The target is the ribosome-associated toxin RatA, of the RatAB toxin-antitoxin module from Actinomycetes (the sequence may be one domain of it): MQQVHVTHTMTSPIDEVWAAIKNITAYPAFMKNVEEVTLLDDAGPGGHRLSAWRVWLKGSILEWTEREEIDNATRTLRFEQIDGDLEIFLGYWRVEDGGDGLVRVDFRVEFEIGIPLLADMLNPVAATALRDNSTTMLREIESRVAAGGVHDLA
The binder is a minibinder, and its starting sequence is: MKKKSKLNFTWDEFEKLVKKVAKKHGFKLDSKDIKEIMEYIKEKADEKNPNFAQFIYNLLLELA

Folding the sequences together gives this model.
């Protein structure tokens, strides 16, 4: 079992950052490594969101379905793979007020490739790849939200 | 109707790469270990889900 935890600080408005993180079907339009996200079920109040993902990692497309729980009170999106290419993939996104006009975004995931004889050798490489993709995704979210305020950059 | 990655290797190339990477990084894998690894990967990467095998191959290439 390996873990990846990436943190990124932004100056964007917290509610806009949180809205962008929740809007998963928009990801393919601005994230270079997210090929496709399909909403399978939005089970309504108190239920879990189900989605299908196709994501590039280390030059291969990985596919999975995941269950998600959105908690707007804590700005936390929890996710867990229920069927897919990895053995274990579960974690969360969290958005918090960082003070002084800053917003802190955390992405944390636990994963397992599922090859016992190779795990010690491969898991560190997979962790690096996931960390790089996650860091890229966080910067892409920052850029996406900042583009909504384009006149602020002129 | 899922899109799938095409495998960019033969199983012989995969096995050779496992041996090469293990030797380079000091992992002692005997012939029984290699057989178990190859059987496991082939089972997980049945024709419906080849993405797993391609992902593992690419990780091995990084270590090679």
């Amino acid at each position: 079992m390996q873990q990846v935890h990436v943190t990124h600080t932004m100056t964007s408005p917290i509610d806009e950052v949180w809205a962008a993180i929740k809007n998963i079907t928009a990801y393919p339009a601005f994230m270079k490594n997210v090929e496709e996200v399909t909403l399978l079920d939005d089970a309504g109040p108190g239920g879990h969101r189900l989605s299908a993902w196709r994501v590039w990692l280390k030059g291969s497309i990985l596919e999975w379905t995941e269950r998600e729980e959105i908690d707007n009170a804590t700005r936390t999106l929890r996710f867990e793979q229920i069927d897919g290419d990895l053995e274990i993939f579960l974690g969360y996104w969290r958005v918090e007020d960082g003070g002084d006009g800053l917003v802190r975004v955390d992405f944390r995931v636990e994963f397992e490739i599922g090859i016992p004889l190779l795990a010690d050798m491969l898991n560190p490489v997979a962790a690096t790849a996931l960390r790089d993709n996650s860091t890229t995704m966080l910067r892409e979210i920052e850029s996406r939200v900042a583009a909504g305020g384009v006149h602020d950059l002129a | 109707m899922k899109k799938k990655s095409k495998l960019n290797f033969t199983w012989d190339e995969f096995e050779k790469l496992v041996k090469k990477v293990a030797k380079k990084h000091g992992f002692k894998l005997d012939s029984k270990d290699i057989k178990e690894i190859m059987e496991y990967i082939k089972e997980k990467a049945d024709e419906k889900n080849p993405n797993f095998a391609q992902f593992i191959y690419n990780l091995l290439l990084e270590l090679a």

The structures here are computed, and so is every verdict on whether a change raises, lowers or preserves binding; nothing is measured.

## F52N/L59A

How should the F52N/L59A variant rank against the incumbent, here the starting design, in binding the target?

Below it, by prediction, so the starting design stays the incumbent. Both positions lie on the binder's helix 3. F52 rests against I113 and I115 in a target loop, whereas N52 makes a side-chain hydrogen bond to the backbone of the target's D85. L59 sits against the target's K58, L122, V125 and A126, and A59 keeps only V125. The binder's E62 also loses V125. The likely cause is lost nonpolar contact, though the two substitutions are not separated.

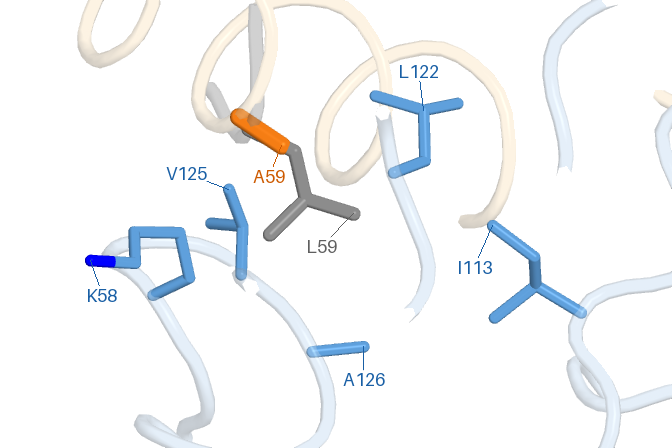
Close-up of L59A, with the old side chain in gray, the new one in orange and the target's K58, I113, L122, V125 and A126 in blue. Dashes in these pictures mark polar contacts in a single prediction; the text counts only contacts that most of the models share.

## K4I/V21H/E62V

Does K4I/V21H/E62V make the binder bind the target better?

No, it is predicted to bind worse, and the incumbent is unchanged. K4, in a loop, has no lasting contact with the target, and neither does I4. V21, on helix 1, touches the target's M121, as does H21. On helix 3, V62 still meets the target's K58 and V125 but gives up E62's salt bridge with K58. The binder's K48 gains a hydrogen bond to the backbone of D85, evidently without rescuing the variant. One possible reason is that histidine, more polar than valine, suits the nonpolar M121 less well.

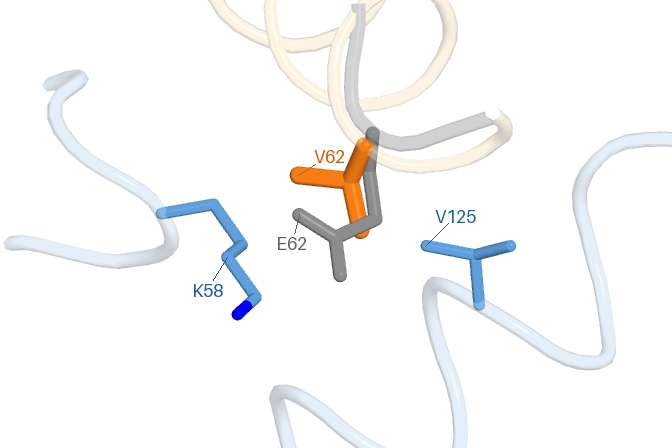
Close-up of E62V beside the target's K58 and V125.

## D33I/F55Y

Would D33I/F55Y help or hurt the interaction with the target?

Hurt, according to the prediction; the incumbent stays. D33, on helix 2, only grazes the target's L117, and I33 loses even that. F55, on helix 3, lies against the target's L57, K58 and L62. Y55 keeps all three and adds I113, so the contact list does not explain the drop. A tentative reading is that tyrosine's hydroxyl brings polarity to a spot where a plain nonpolar ring fits better, but D33I changes at the same time.

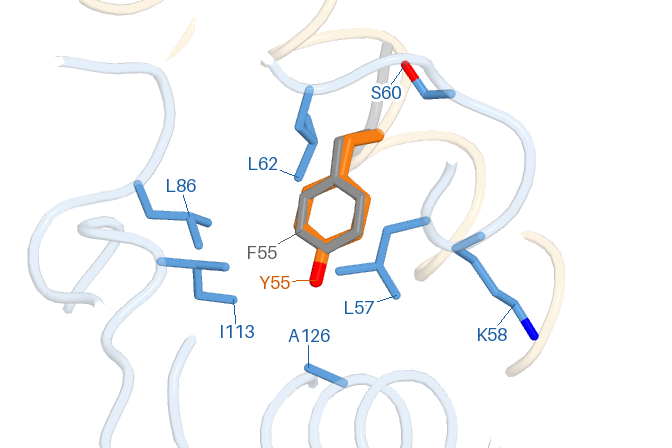
Close-up of F55Y, with the target's L57, K58, S60, L62, L86, I113 and A126.

## E62Q/L63R

Does E62Q/L63R make this a better binder?

It makes no real difference: predicted binding is about level, and the substitutions are not carried forward. Both residues are near the end of helix 3. Q62 still touches the target's K58 and V125, with a hydrogen bond to K58 replacing the salt bridge. L63 touches M121 and V125 on the target's helix; R63 keeps V125 and makes a side-chain hydrogen bond to the backbone of M121. The binder's D33 also gains contact with L117. The new polar contacts may offset what the old side chains provided.

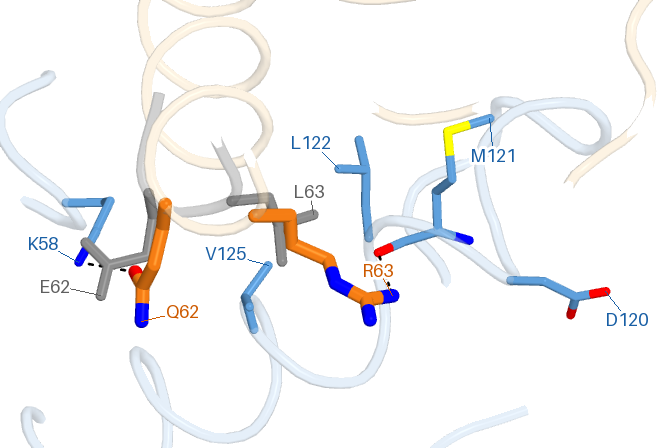
Close-up of L63R and E62Q, with the target's K58, D120, M121, L122 and V125.

## K3T/F55M/E62A

Does binding survive K3T/F55M/E62A intact?

No, it is predicted to weaken, so the incumbent holds. K3, in a loop near the start of the binder, makes a hydrogen bond to the target's R54 through its own backbone; T3 has no lasting contact. M55 keeps the target's L62 and gains L86, but loses L57 and K58. A62 only brushes K58 and V125, and the salt bridge to K58 is gone. Thinner contact overall is a reasonable explanation, but three substitutions share it and none can be singled out.

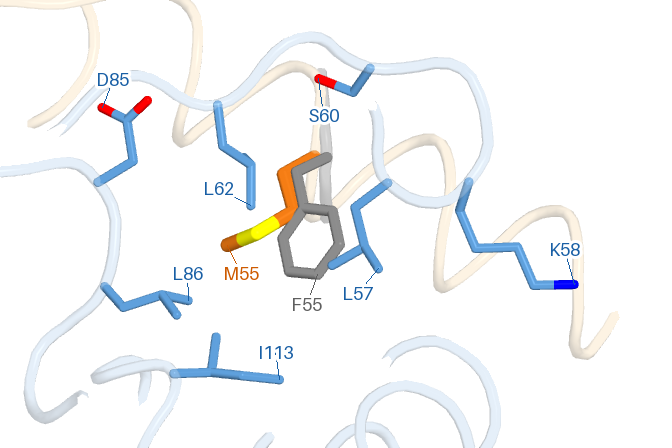
Close-up of F55M, with the target's L57, K58, S60, L62, D85, L86 and I113.

## V21E/I37M/L60A

Is V21E/I37M/L60A worth making?

Probably not; binding is predicted to fall, and the incumbent remains. E21, on helix 1, has only a faint contact with M121, which V21 touches firmly. On helix 2, I37 meets the target's L117 and L118, while M37 meets I115 and L118. On helix 3, A60 just grazes L122, where L60 makes proper contact. Elsewhere the binder's L29 gains L117, I56 exchanges L122 for I113, and Y40 loses G114. A charged glutamate and a small alanine probably offer less to a nonpolar surface, but the trial does not divide the blame.

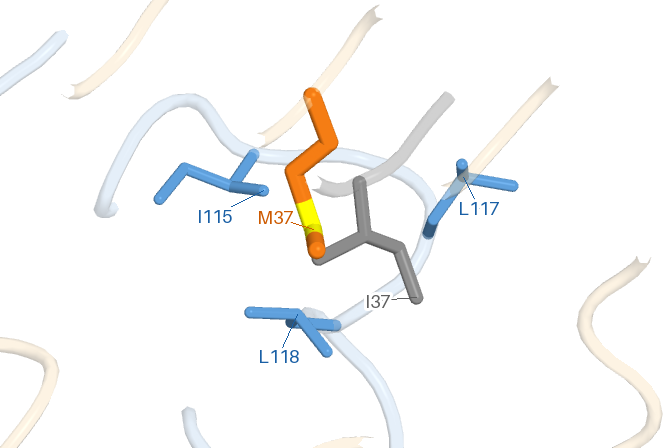
Close-up of I37M, with the target's I115, L117 and L118.

## L59I/L63F

How should the L59I/L63F variant be placed against the incumbent for binding?

Below it, the prediction says, and nothing is carried forward. Both substitutions are on helix 3 and both keep a nonpolar side chain. I59 holds on to the target's L122 and V125 but loses K58 and A126. F63 touches M121 and V125, just as L63 does. The binder's E62 also loses V125. The contacts show some thinning around position 59, but they do not settle which substitution matters, or whether the phenylalanine is simply too bulky for its place.

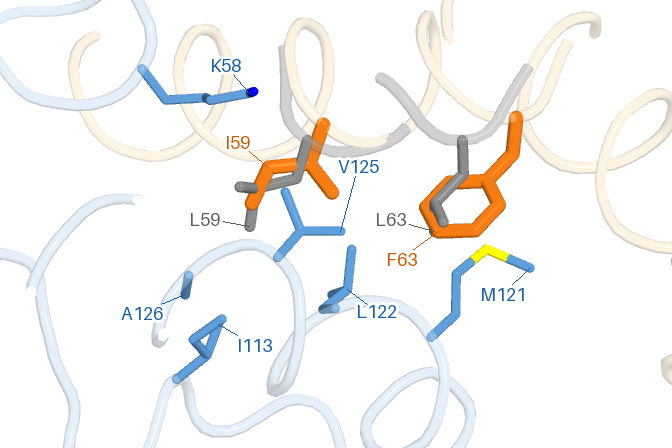
Close-up of L59I and L63F, with the target's K58, I113, M121, L122, V125 and A126.

## E36L/N51R/F55M

Does the E36L/N51R/F55M variant bind the target any better?

No, worse, by prediction, and the incumbent stands. On helix 2, L36 touches the target's P116 rather than L117. At the start of helix 3, N51 makes a side-chain hydrogen bond to the backbone of the target's I61; R51 gives that up for a salt bridge with E63, while still touching I61. M55 again has L62 and L86 in place of L57, K58 and L62. The binder's Q54, L59 and E62 each lose a contact too, with S60, L122 and K58 respectively, while D33 gains L117. The new salt bridge apparently does not make up for the losses.

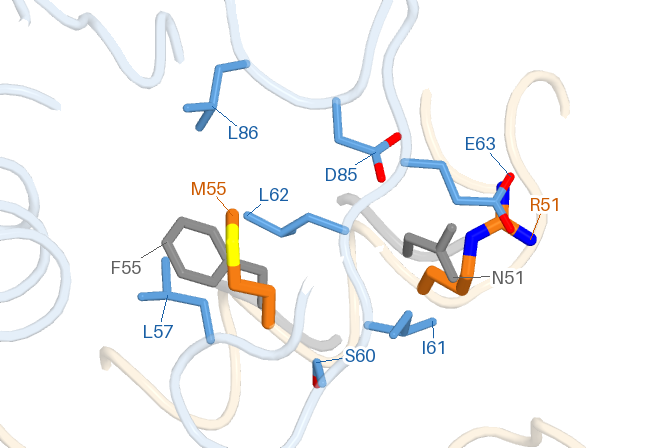
Close-up of F55M and N51R, with the target's L57, S60, I61, L62, E63, D85 and L86.

## M1L/N51Q/E62A

Would M1L/N51Q/E62A help or hurt the interaction?

Help: binding is predicted to improve, and this variant becomes the incumbent, carrying all three substitutions. Residue 1 has no lasting contact with the target before or after. Q51 still touches I61, but N51's side-chain bond to the I61 backbone is replaced by a hydrogen bond from the binder's own backbone to the target's S60. A62 barely reaches K58 and V125, and the salt bridge disappears. Meanwhile the binder's N49 gains a side-chain hydrogen bond to the backbone of I61, K44 reaches D85 and D33 reaches L117. F27 loses D120, and Y40 loses its hydrogen bond to the G114 backbone. N49 may be taking over the job N51 gives up, but the gain belongs to the set.

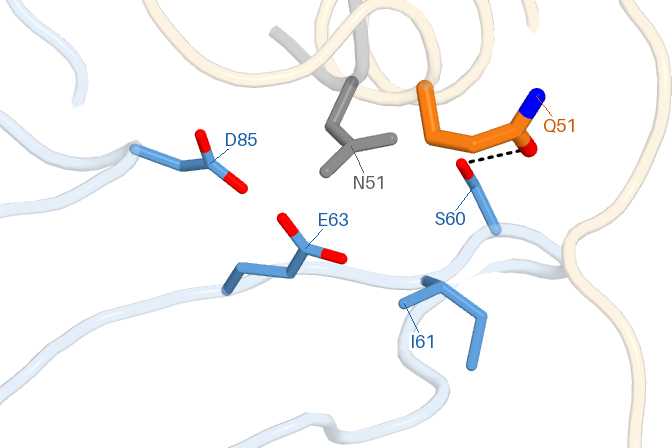
Close-up of N51Q, with the target's S60, I61, E63 and D85.

## F55Y/N58H

Does F55Y/N58H make the new incumbent a better binder?

No, a much worse one, according to the prediction, and the incumbent is kept. Y55 retains the target's L57, K58 and L62, and the binder's backbone there bonds to S60. H58, also on helix 3, keeps N58's side-chain hydrogen bond to the K58 backbone and adds contact with G59 and a hydrogen bond to S60. F27 regains D120 and F52 gains I113; only Q51's backbone bond to S60 is lost. These contacts do not explain so large a drop. They are a reminder that a longer list of contacts need not mean stronger predicted binding.

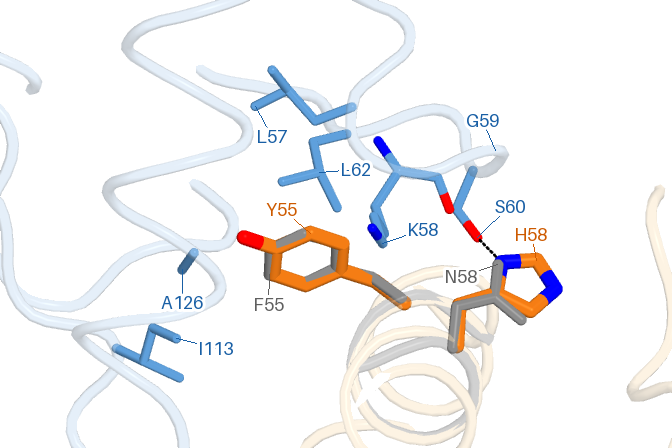
Close-up of F55Y and N58H, with the target's L57, K58, G59, S60, L62, I113 and A126.

## H25N/L59I

Does binding survive H25N/L59I?

Yes, it is predicted to hold about level, though the substitutions are not carried forward. On helix 1, N25 touches M121 just as H25 does. I59 loses K58 but keeps L122, V125 and A126, and the binder's F52 gains I113. Isoleucine is as large and as nonpolar as leucine, which probably lets it serve the same surface. The result also makes L59I a less obvious culprit in the earlier L59I/L63F variant, although the background has changed since.

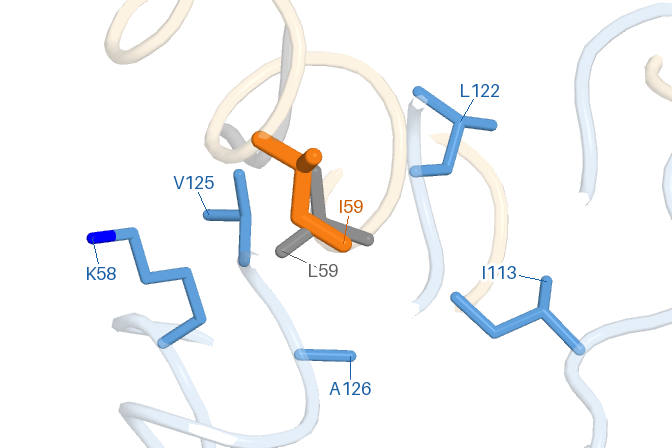
Close-up of L59I, with the target's K58, I113, L122, V125 and A126.

## F27Y/E36K

Is F27Y/E36K worth adopting?

Probably, yes. A gain in binding is predicted, and both substitutions pass into the new incumbent. F27, in the loop after helix 1, rests against M121. Y27 does the same and adds a side-chain hydrogen bond to the M121 backbone. On helix 2, K36 touches P116 just as E36 does. The extra hydrogen bond is a plausible source of the gain: tyrosine keeps the aromatic ring and adds a polar group. The contacts reveal nothing about what lysine contributes, and the pair is not tested apart.

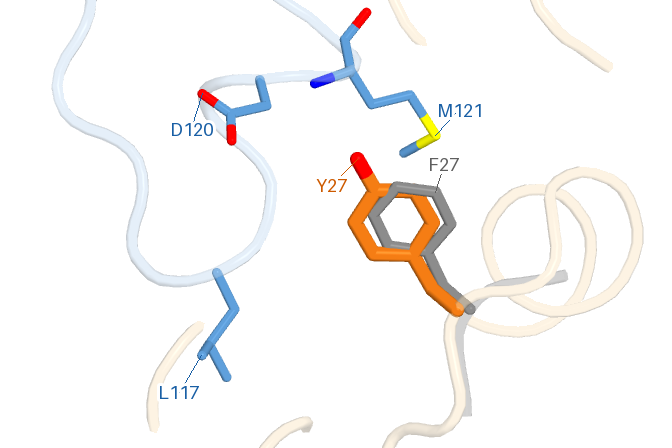
Close-up of F27Y, with the target's L117, D120 and M121.

## F55M/I56M/A62R

Where does the F55M/I56M/A62R variant rank against the incumbent in predicted binding?

Far below it, so the incumbent is unchanged. All three substitutions are on helix 3. M55 keeps the target's L57 and L62, and its backbone bonds to S60, but it loses K58. M56 touches I113 instead of I115. R62 meets V125 but places its positive charge close to the target's K58, also positive. The binder's V18, I37 and I41 gain nonpolar contacts, while K44 loses D85, Q51 loses a hydrogen bond to S60 and F52 loses I115. Repulsion between like charges probably contributes, alongside whatever the two methionines cost.

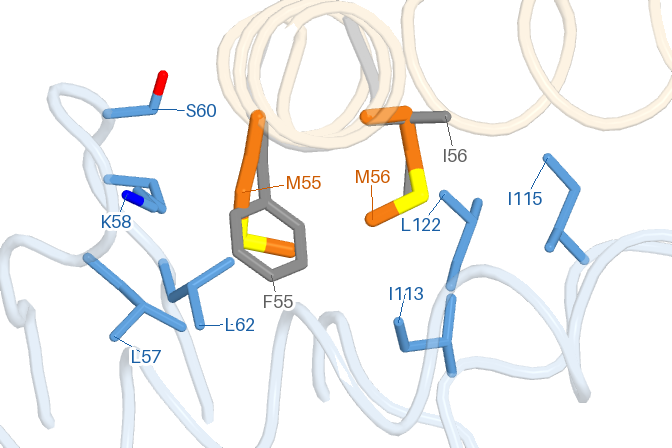
Close-up of F55M and I56M, with the target's L57, K58, S60, L62, I113, I115 and L122.

## Y40D/I41V

Does Y40D/I41V make the binder bind the target better?

Yes, predicted binding goes up, and the variant becomes the incumbent with both substitutions. The two residues are neighbors on helix 2. Y40 rests on the target's G114, I115 and P116, whereas D40 only skims the last two. V41 makes firmer contact with I115 than I41 does. Nearby, the binder's K44 forms a salt bridge with E87, and K48 makes a side-chain hydrogen bond to the backbone of G84. K36 moves from P116 to L117, while H25 loses M121 and L29 loses L117. The new polar contacts of the two lysines may outweigh the loss of tyrosine's surface, but neither substitution is isolated.

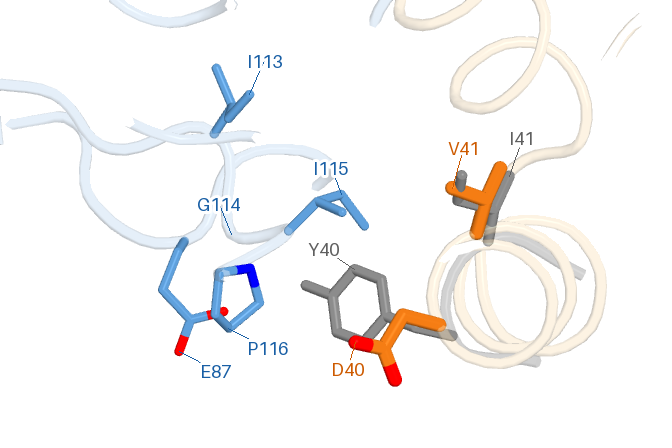
Close-up of Y40D and I41V, with the target's E87, I113, G114, I115 and P116.

## K4S/Q51N/A62D

Would K4S/Q51N/A62D help or hurt?

Hurt, by prediction, and the incumbent stays. S4 only grazes the target's W56. N51 regains the side-chain hydrogen bond to the I61 backbone, keeps touching I61 and has a backbone bond to S60. D62 touches K58 and V125 and forms a salt bridge with K58. The one listed loss is F55's backbone bond to S60. On paper this interface looks richer, so the contacts do not explain the result. It does echo the M1L/N51Q/E62A variant: once more, glutamine at 51 with alanine at 62 is predicted to do better than asparagine with an acid.

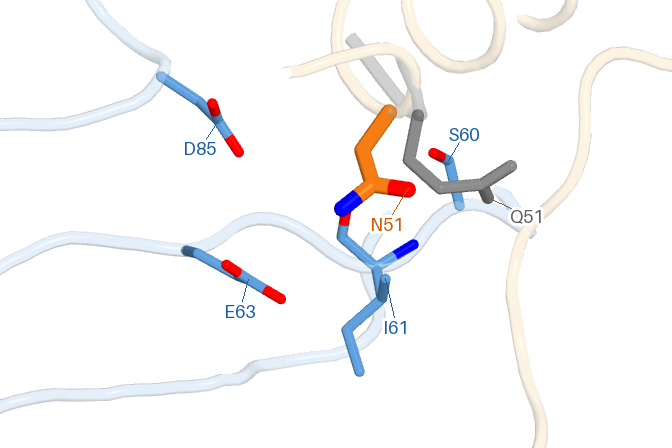
Close-up of Q51N, with the target's S60, I61, E63 and D85.

## V41A/N49Y

Does V41A/N49Y improve the binder?

No, it is predicted to be a worse one, and the incumbent holds. A41 only grazes I115, which V41 touches properly. N49, in the loop before helix 3, has side-chain hydrogen bonds to the I61 backbone and to D85, and touches E63 and D85. Y49 turns to D83, G84 and D85, with hydrogen bonds to D83 and the G84 backbone. The binder's K48 loses its own bond to that G84 backbone, while I37 and D40 gain I115 and F52's backbone bonds to D85. The larger tyrosine may be displacing a well-placed polar contact, but alanine's smaller surface could matter as much.

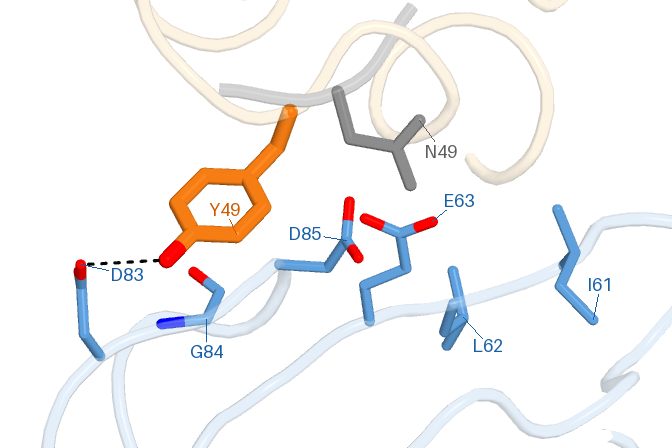
Close-up of N49Y, with the target's I61, L62, E63, D83, G84 and D85.

## L29M/D33P/K44L

Does binding survive L29M/D33P/K44L intact?

No, it is predicted to weaken, and the incumbent remains. M29, in a loop, gains only faint contact with L117, L118 and M121. On helix 2, P33 merely brushes L117, which D33 touches firmly. K44 has a salt bridge with E87 and rests on G114; L44 touches I115 instead. The binder's K48 also loses a salt bridge with D83, and F52 trades I115 for L86. Leucine has no charge to offer the acidic E87, which is a likely part of the loss, though all three substitutions arrive together.

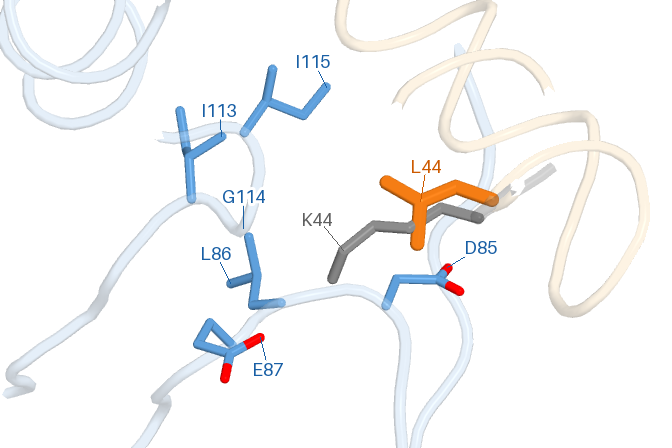
Close-up of K44L, with the target's D85, L86, E87, I113, G114 and I115.

## V41I/F55M

Is V41I/F55M worth it?

Probably not; binding is predicted to fall, and neither substitution is kept. I41 touches I115, as V41 does. M55 keeps its backbone bond to S60 and its contact with L62, but loses L57 and K58. The binder's F52 gains I113. The loss of phenylalanine's broad ring is the more visible change, yet V41I also undoes part of an earlier gain, so the cause stays shared.

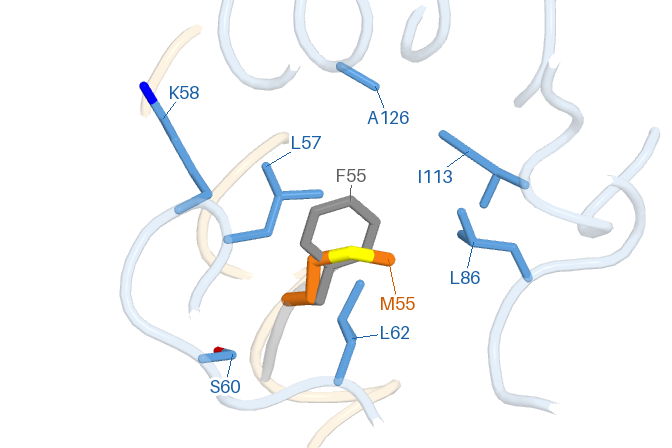
Close-up of F55M, with the target's L57, K58, S60, L62, L86, I113 and A126.

## The overall best

Which design finishes on top? The Y40D/I41V variant, which also carries M1L, F27Y, E36K, N51Q and E62A, and is predicted to bind far better than the start: LKKKSKLNFTWDEFEKLVKKVAKKHGYKLDSKDIKKIMEDVKEKADEKNPQFAQFIYNLLLALA

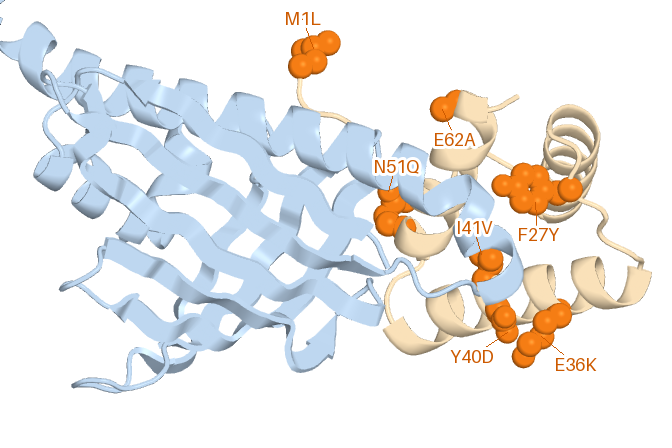
The whole final complex, with the target in pale blue, the binder in pale orange and the side chains that differ from the start as orange spheres.

## What this target wants from a binder

Which positions carry the interface, and what does each need? The predictions favor a nonpolar core on helix 3. Phenylalanine at 55, against the target's L57, K58 and L62, is the clearest case: every variant with tyrosine or methionine there is predicted to lose, though always with other substitutions alongside. Position 59 seems to want a large nonpolar side chain facing L122 and V125. Leucine serves, isoleucine holds level in one variant, and alanine appears only in a losing one. Valine at 21 also looks worth keeping beside M121, since histidine and glutamate both appear in losing variants.

Around this core, the predictions favor polar groups matched to their partners. Lysines at 44 and 48 suit the acidic stretch of D83, D85 and E87. Asparagine at 49 suits the I61 backbone and D85. Tyrosine at 27 pairs a ring with a hydrogen bond to the M121 backbone, and its gain is shared with lysine at 36.

What should be avoided? Arginine at 62, next to the target's K58, is best left out, as it features in a far worse variant. A salt bridge to K58 is not clearly useful either: alanine at 62 with glutamine at 51 is favored as a pair, without showing which matters more. Similar doubt covers aspartate at 40 and valine at 41, which are favored together. Above all, new contacts alone are a poor guide, because several variants that gain them are still predicted to bind worse.